The starting design is a nanobody (VHH) modelled against a bacterial lactoylglutathione lyase, with its CDR3 loop lying along a target strand and its CDR2 loop covering the hydrophobic surface beside it.

Target: MKLKFNHIGIACENISEVIVFLESTFNIVSKSKIIYHENHGVDACLLTNDDGTNIELVSGKNIESFVKKKQFLYHSCWEVNNIETAIKNFCDNDAVLISEPKESLLFNNRKVAFLYTSVGILELLESE

Starting nanobody: QVQLVESGGGSVQPGGSLRLSCVVSGYTHKKLIIGWFRQVPGKGLEWVSGIFGPIDMTYYADSVKGRFTISQDNAKNTVYLQMNSLKPEDTAMYYCAAGKRSSKYSGDYAYWGKGTQVTVSS

Co-folded model of the target and the binder:
């Protein structure tokens, strides 16, 4: 199974405040609108640093515990060519699927899923 | 091996409340989704709610959102389903189940309790 890194996910109390911080300290070359993802009940915003690194900022009920515990780097996202095959492989290796594949507006309706693993929360993003 | 024991069922009038409990034993529940399903005799299982304890992630069917709340007490290895504003259509046998996948489909859950009856009638 081949994995390609896509982004880090940052848990935020207030996305707008974190945007201000990143724009003041990083070299942000791209910033999306803040988009509400009804499928996951969260707001999200994608930023790209000048080195090509993508940073996703997320806020909402299901990530409040990460903010409270100050676990701000709460997920990483990896592209896979077949999301159901990848899910099966991870779950066969002691991961738990915590969010079923759903389309993501932030990623042009590509399917995403979330897994709880021994190396943290992994987001899978289906290849274009 | 995982064992699940439900309790807290009973009879209540419409608009009333009940709290169901699911005690999880036999293995660590921290790596499992705990779900509640319900069944009216002669009907299929209907998914109601779920929780993934390690990150306190909760899930609800549209039919119960705003009325039911799932929660946990890790010290007691117990998952609770608080059922408020109960309606006659909530009458069913309620089961807790455990699996490795957040799913509304009963076939994705490997471990099942024996159920507790909830009856909502005048």
């Amino acid at each position: 199974m081949k994995l390609k890194f896509n982004h880090i996910g940052i848990a935020c109390e207030n996305i707008s405040e974190v945007i201000v911080f990143l724009e003041s300290t990083f070299n942000i070359v791209s910033k999306s609108k803040i988009i509400y993802h009804e499928n996951h009940g969260v707001d999200a915003c994608l930023l790209t640093n000048d080195d090509g690194t993508n940073i996703e900022l997320v806020s909402g009920k299901n990530i409040e515990s990460f903010v409270k515990k100050k676990q701000f780097l709460y997920h990483s996202c990896w592209e896979v060519n077949n999301i159901e095959t990848a899910i099966k492989n991870f779950c066969d290796n002691d991961a738990v699927l915590i969010s079923e594949p759903k389309e993501s507006l932030l990623f042009n309706n590509r399917k995403v899923a979330f897994l709880y693993t021994s190396v943290g929360i992994l987001e899978l993003l289906e290849s274009e | 091996q995982v064992q699940l024991v439900e309790s807290g069922g009973g009879s209540v009038q419409p608009g009333g409340s009940l709290r169901l409990s699911c005690v999880v034993s036999g293995y660590t529940h921290k790596k499992l989704i705990i779900g509640w399903f319900r069944q009216v005799p002669g009907k299929g299982l209907e998914w109601v709610s779920g929780i993934f304890g390690p990150i306190d992630m909760t899930y609800y069917a549209d039919s119960v959102k705003g009325r039911f709340t799932i929660s946990q007490d890790n010290a007691k290895n117990t998952v609770y389903l608080q059922m408020n504003s109960l309606k006659p259509e909530d009458t069913a046998m309620y089961y807790c189940a455990a699996g490795k996948r957040s799913s509304k489909y009963s076939g994705d859950y490997a471990y099942w309790g024996k159920g507790t009856q909830v009856t909502v009638s005048s």

Numbering runs sequentially along each chain and follows no antibody scheme. Binder I33 in CDR1 and F52, P54, I55, M57 and Y59 in CDR2 cover target F66, V96, I98 and Y116. In CDR3, K100 and S102 pair backbones with target L97, K100 forms a salt bridge with target D94, and R101 bridges to target E84 and E100.

All structures and outcomes here are computed rather than measured, with each mutation's effect inferred from a predicted interface. Every design mutates the best nanobody so far, the incumbent, and is compared with it.

## Design 1

Y to R at position 59, K to T at position 100 and R to G at position 101 are together predicted to be very harmful. They remove the side chains that bond to target D94, E84, E100 and the I98 backbone. No reliable pose emerges, so the new contacts are unknown.

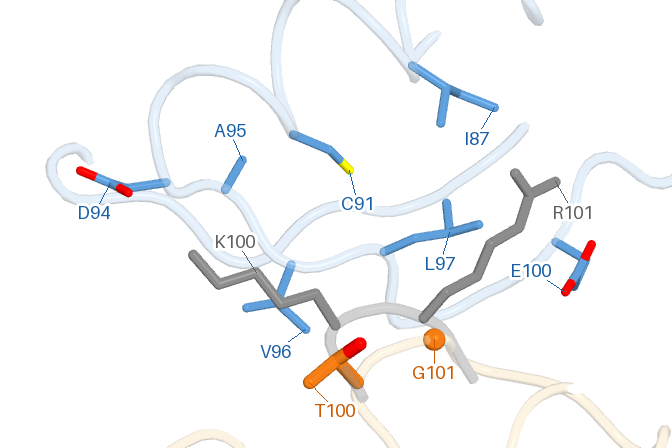
Mutations to T100 and G101 near target D94 and E100, with old side chains gray, new ones orange and target residues blue. Throughout, dashed lines are the polar contacts of just the one model drawn; some don't hold up in repeat predictions, and the text doesn't count them.

## Design 2

F to L at position 52 with R to K at position 101 is predicted to be very harmful. Binder F52 rests on target V96, I98 and Y116. Leucine keeps its hydrophobicity and lysine keeps arginine's charge, yet the nanobody cannot be placed reliably, suggesting that shape or reach matters.

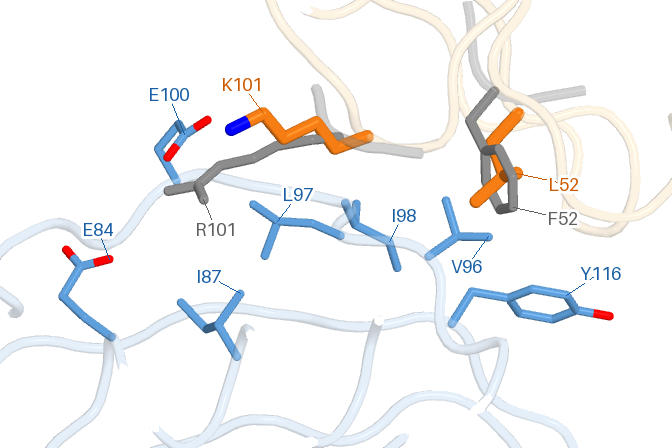
Mutations to L52 and K101, with target E84, V96 and Y116.

## Design 3

For K to R at position 31 and F to S at position 52, the predicted effect is very harmful. Binder K31 only grazes target D94 and V96, so losing the F52 ring seems the likelier cause, though the pose is uncertain.

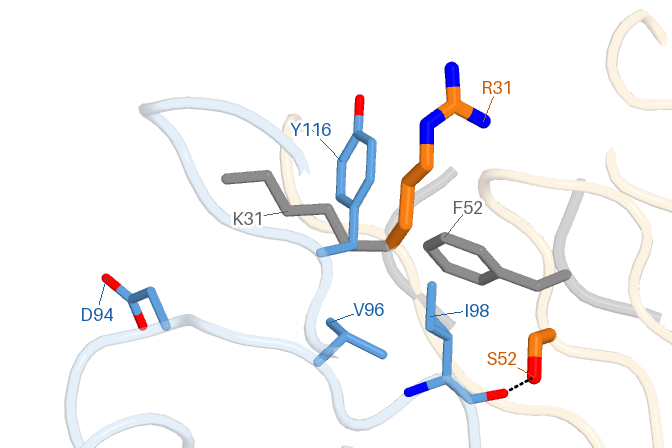
Mutations to R31 and S52, with target D94, V96 and Y116.

## Design 4

I to V at position 55 plus R to N at position 101 is predicted to be harmful. Valine shortens a side chain touching target F66 and Y116, and neutral asparagine cannot keep arginine's salt bridges. There is no dependable pose to inspect.

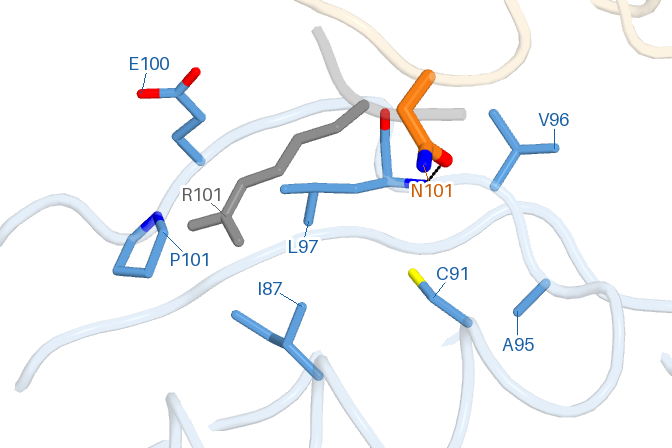
The mutation to N101, with target I87, L97 and E100.

## Design 5

Changing K to W at position 100 and R to Y at position 101 is predicted to be very harmful. The placement is unresolved, plausibly because neither aromatic supplies the positive charge that complemented target D94, E84 and E100.

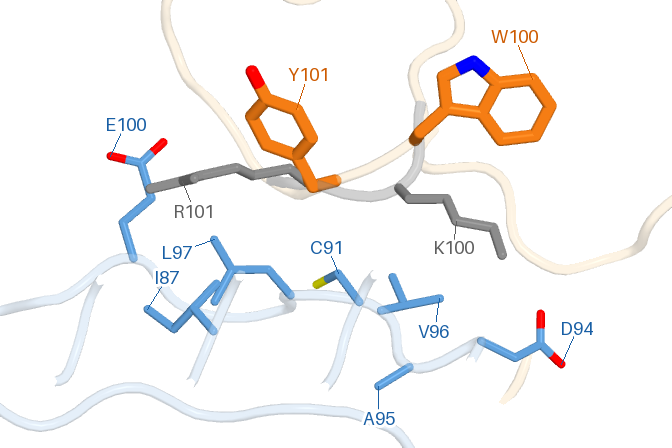
Mutations to W100 and Y101, with target D94, L97 and E100.

## Design 6

K to T at position 31 joins F to W at position 52, a pair predicted to be very harmful. Tryptophan may be too bulky where phenylalanine met target V96, I98 and Y116, but no trustworthy pose confirms this, and threonine may contribute.

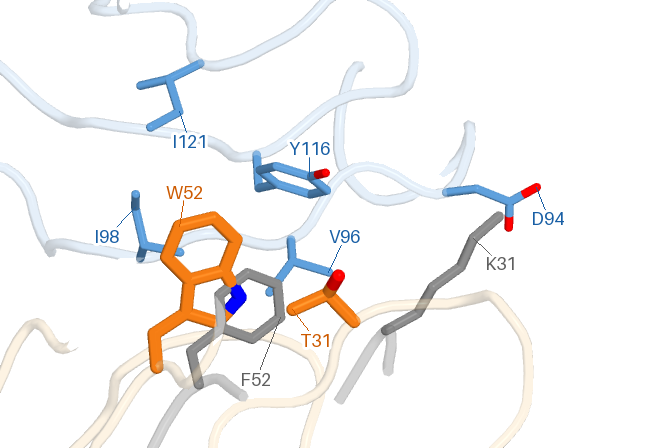
Mutations to T31 and W52, with target D94, I98 and Y116.

## Design 7

D to Y at position 108 is predicted to be helpful. The binder's aspartate sat near target E100, another negative charge. Tyrosine makes no lasting target contact, so the gain probably comes from relieving repulsion. This design becomes the incumbent.

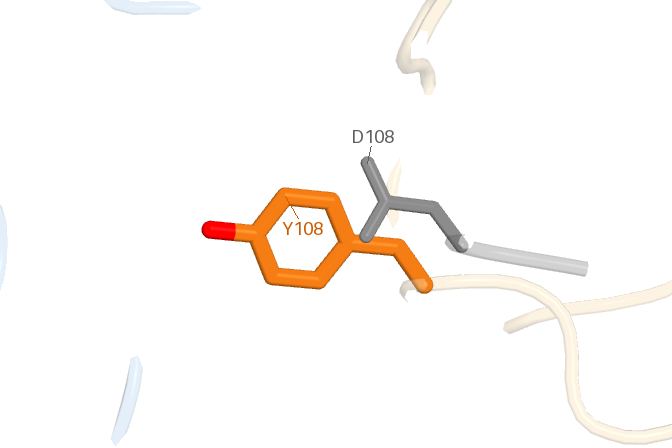
The mutation to Y108, with no target residue near enough to draw.

## Design 8

S to Y at position 102 and S to L at position 103 are predicted to be very harmful. Y102 touches target I87 and L97 but loses serine's hydrogen bonds to the strand, while L103 gives up one to target E100. Binder K100 also loses its backbone pairing, and the bridges to target D94 and E84 break, as though added bulk dislodges the loop.

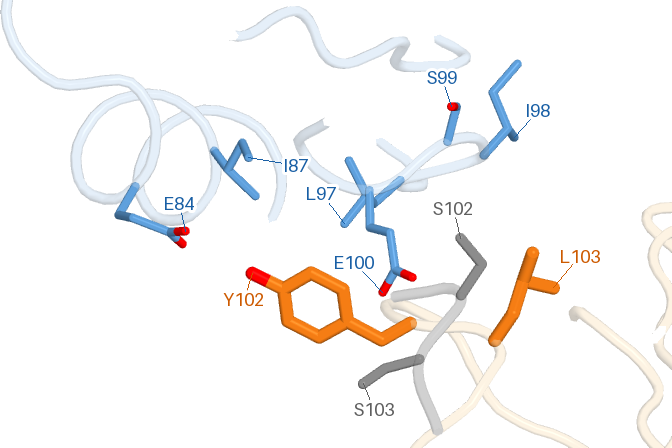
Mutations to Y102 and L103, with target I87, L97 and I98.

## Design 9

Combining I to N at position 33, R to L at position 101 and S to Y at position 103 is predicted to be very harmful. The old residues provided packing against target V96 and polar bonds to E84 and E100. Without a credible pose, their replacements' contacts are unknown.

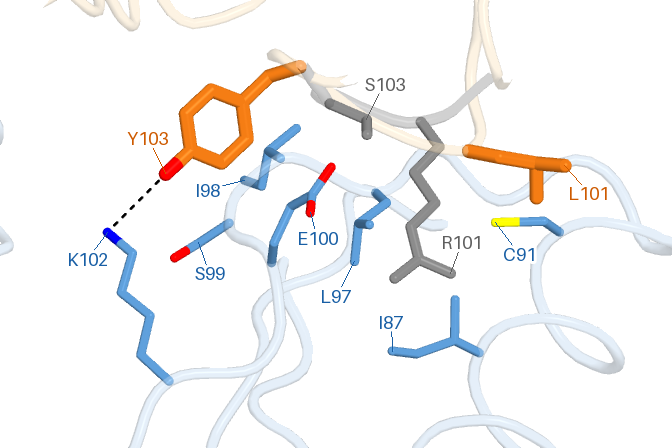
Mutations to L101 and Y103, with target L97 and E100.

## Design 10

K to W at position 31, F to V at position 52 and S to N at position 103 are predicted to be very harmful. W31 trades the incumbent's salt bridge with target D94 for wider packing, and N103 still bonds to target E100. V52 reaches only target I98, on which binder M57 and Y59 no longer rest, suggesting a weakened hydrophobic cluster.

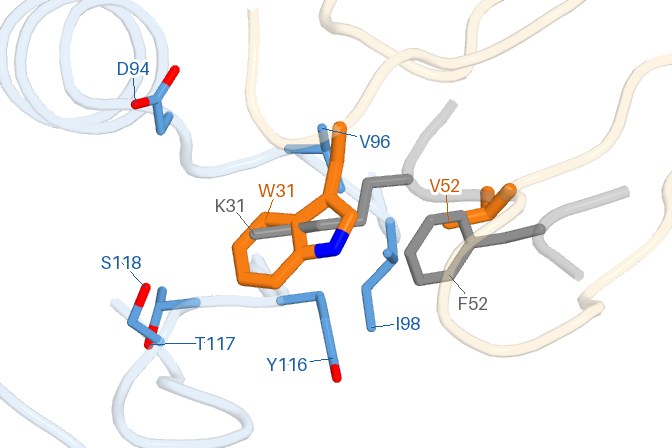
Mutations to W31 and V52, with target D94, I98 and Y116.

## Design 11

For P to V at position 54 with K to R at position 100, the predicted effect is helpful. V54 touches target Y116 as proline did. R100 keeps lysine's bonds, adds packing against target C91 and D94, and hydrogen-bonds to the D94 backbone. Its broad guanidinium group may explain the gain, though neither mutation is tested alone. Both carry forward.

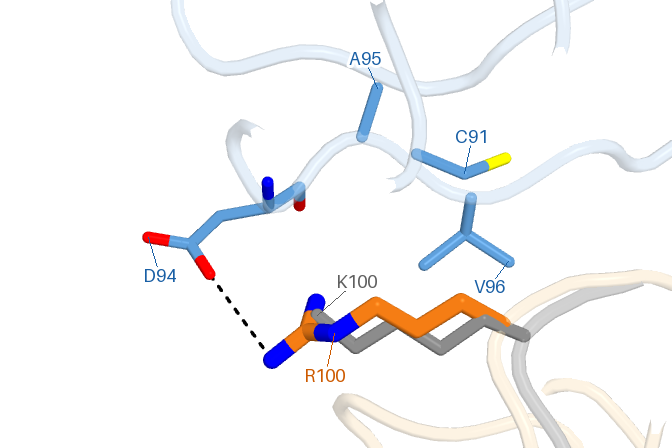
The mutation to R100, with target C91 and D94.

## Design 12

R to Y at position 101 plus S to K at position 103 is predicted to be very harmful. Y101 lies against target C91 and L97 without arginine's salt bridges. K103 forms its own bridge to target E100, but that apparently cannot compensate.

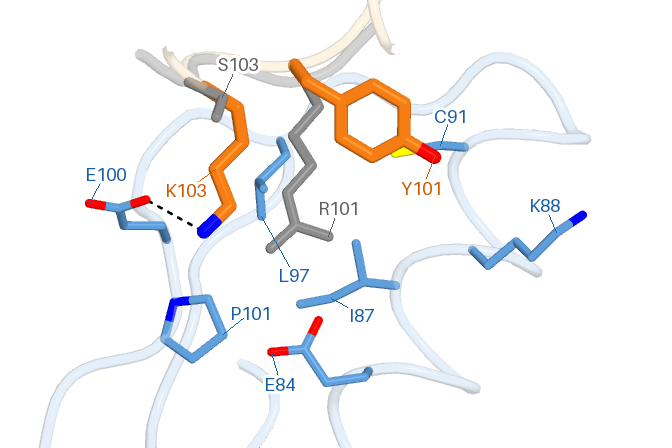
Mutations to Y101 and K103, with target E84, C91 and E100.

## Design 13

On its own, R to F at position 101 is predicted to be very harmful. The ring contacts target C91 and L97, but the bridges to E84 and E100 vanish, and binder S102 loses some hydrogen bonding to the strand. This isolates R101 as important and suggests that packing cannot replace its charge.

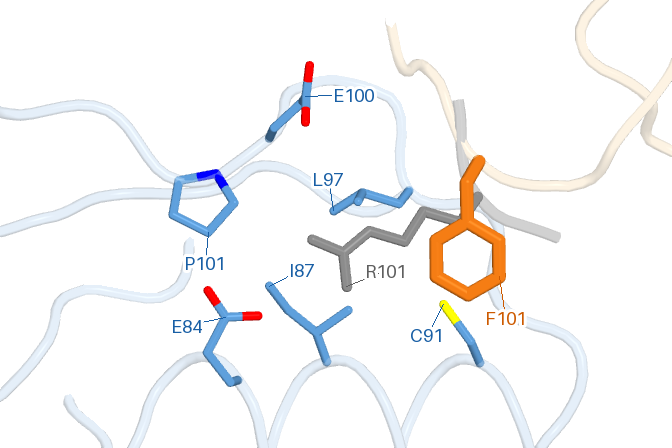
The mutation to F101, with target E84, L97 and E100.

## Design 14

I to N at position 55 is predicted to be very harmful. Isoleucine leaned on target Y116, whereas asparagine merely brushes target I98, whose backbone also loses a hydrogen bond from binder S102. Position 55 appears to need a nonpolar side chain.

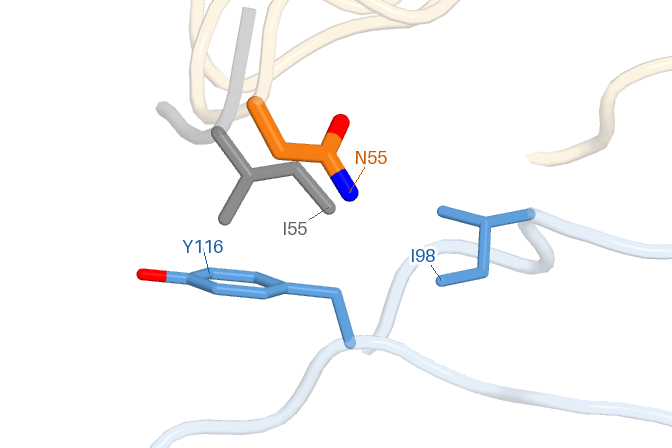
The mutation to N55, with target I98 and Y116.

## Design 15

Together, F to Y at position 52, R to K at position 101 and S to G at position 102 are predicted to be very harmful. No reliable pose explains why. A hydroxyl on the hydrophobic patch, a shorter reach toward target E84 and a floppier backbone beside target L97 could each contribute.

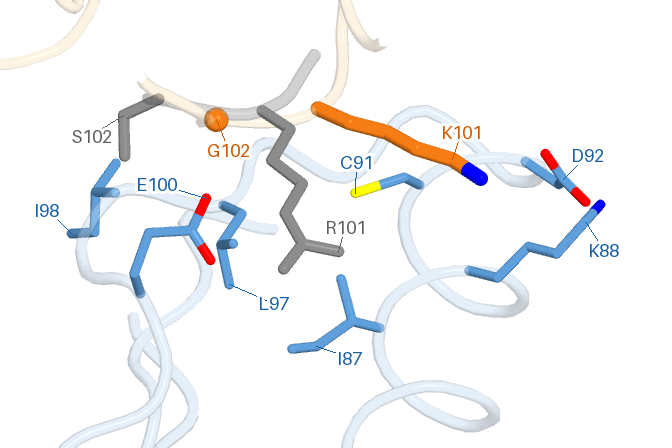
Mutations to K101 and G102 laid onto the earlier design's pose, with target I87, L97 and I98.

## Design 16

I to L at position 55, M to L at position 57 and S to V at position 102 are predicted to be helpful. L55 and L57 retain contact with target Y116 and I98, respectively. V102 keeps the backbone pairing with target L97 and packing against I98 but loses serine's other hydrogen bonds, and binder R101 stops packing against target E100. These contacts do not explain the gain. All three mutations enter the incumbent.

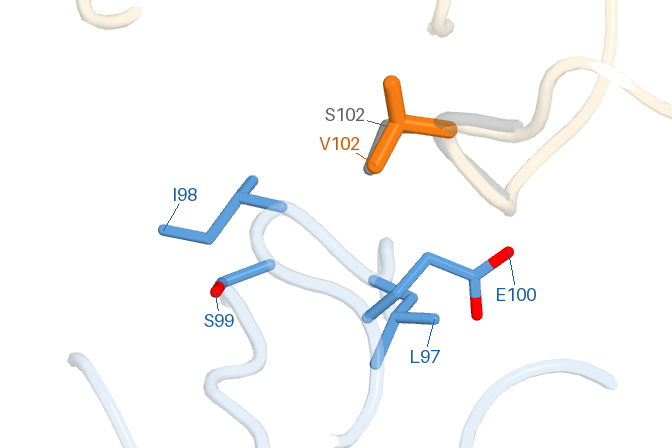
The mutation to V102, with target L97 and I98.

## Design 17

The predicted effect of Y to L at position 59 is harmful. Tyrosine hydrogen-bonded to the backbone of target I98, while leucine has no hydroxyl and finds no stable contact. Extra packing by binder L55 and R101 seems insufficient to offset this.

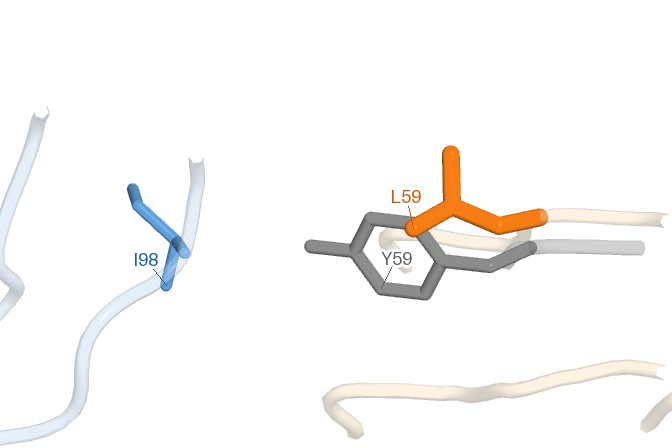
The mutation to L59, with target I98.

## Design 18

L to F at position 57, R to V at position 100 and R to Y at position 101 are predicted to be harmful. F57 gains target F66, V100 keeps its backbone pairing with target L97, and Y101 rests on target I87, C91 and L97. Losing the bridges to target D94 and E84 probably outweighs the new packing.

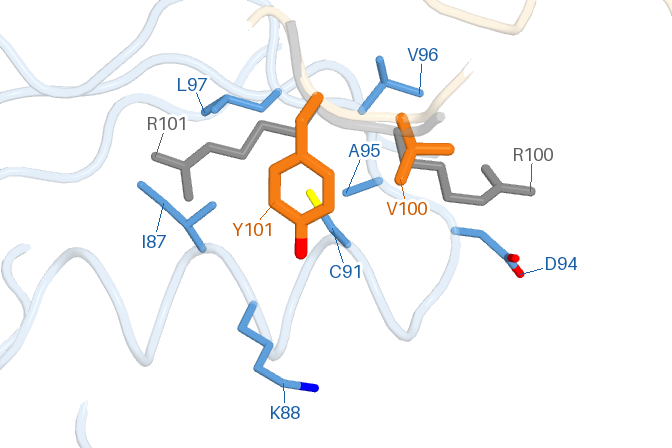
Mutations to V100 and Y101, with target I87, D94 and L97.

## What the target favors

Design 16 is the best overall, predicted to be far better than the start. It carries the new residues V54, L55, L57, R100, V102 and Y108.

Final nanobody: QVQLVESGGGSVQPGGSLRLSCVVSGYTHKKLIIGWFRQVPGKGLEWVSGIFGVLDLTYYADSVKGRFTISQDNAKNTVYLQMNSLKPEDTAMYYCAAGRRVSKYSGYYAYWGKGTQVTVSS

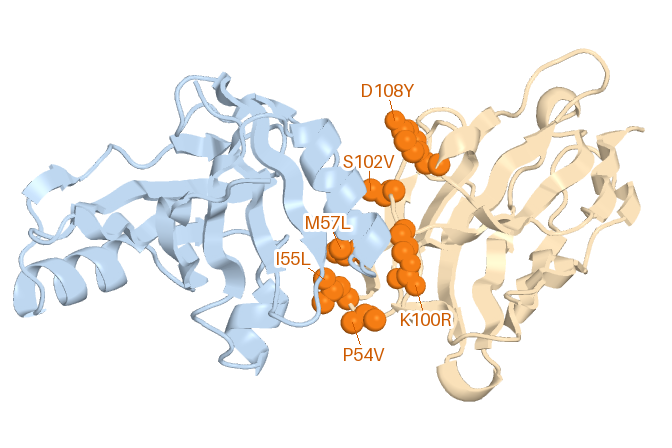
The whole final complex, with the target pale blue, the binder pale orange and the side chains that differ from the start as orange spheres.

The predictions favor a CDR3 that pairs backbones with target L97 through positions 100 and 102, with arginines at 100 and 101 facing target D94 and E84. The evidence is most direct for R101. A compact serine or valine suits binder position 102.

Over target V96, I98 and Y116, they favor hydrophobic cover from binder I33, F52 and aliphatic side chains at 54, 55 and 57, with Y59 bonding to the target backbone. Every replacement of F52 fares badly, though always alongside other mutations.

They disfavor a binder with an acid at 108, a neutral residue at 101, a polar one at 55 and, less certainly, bulky ones at 102 and 103. Extra packing is not predicted to repay the loss of the salt bridges.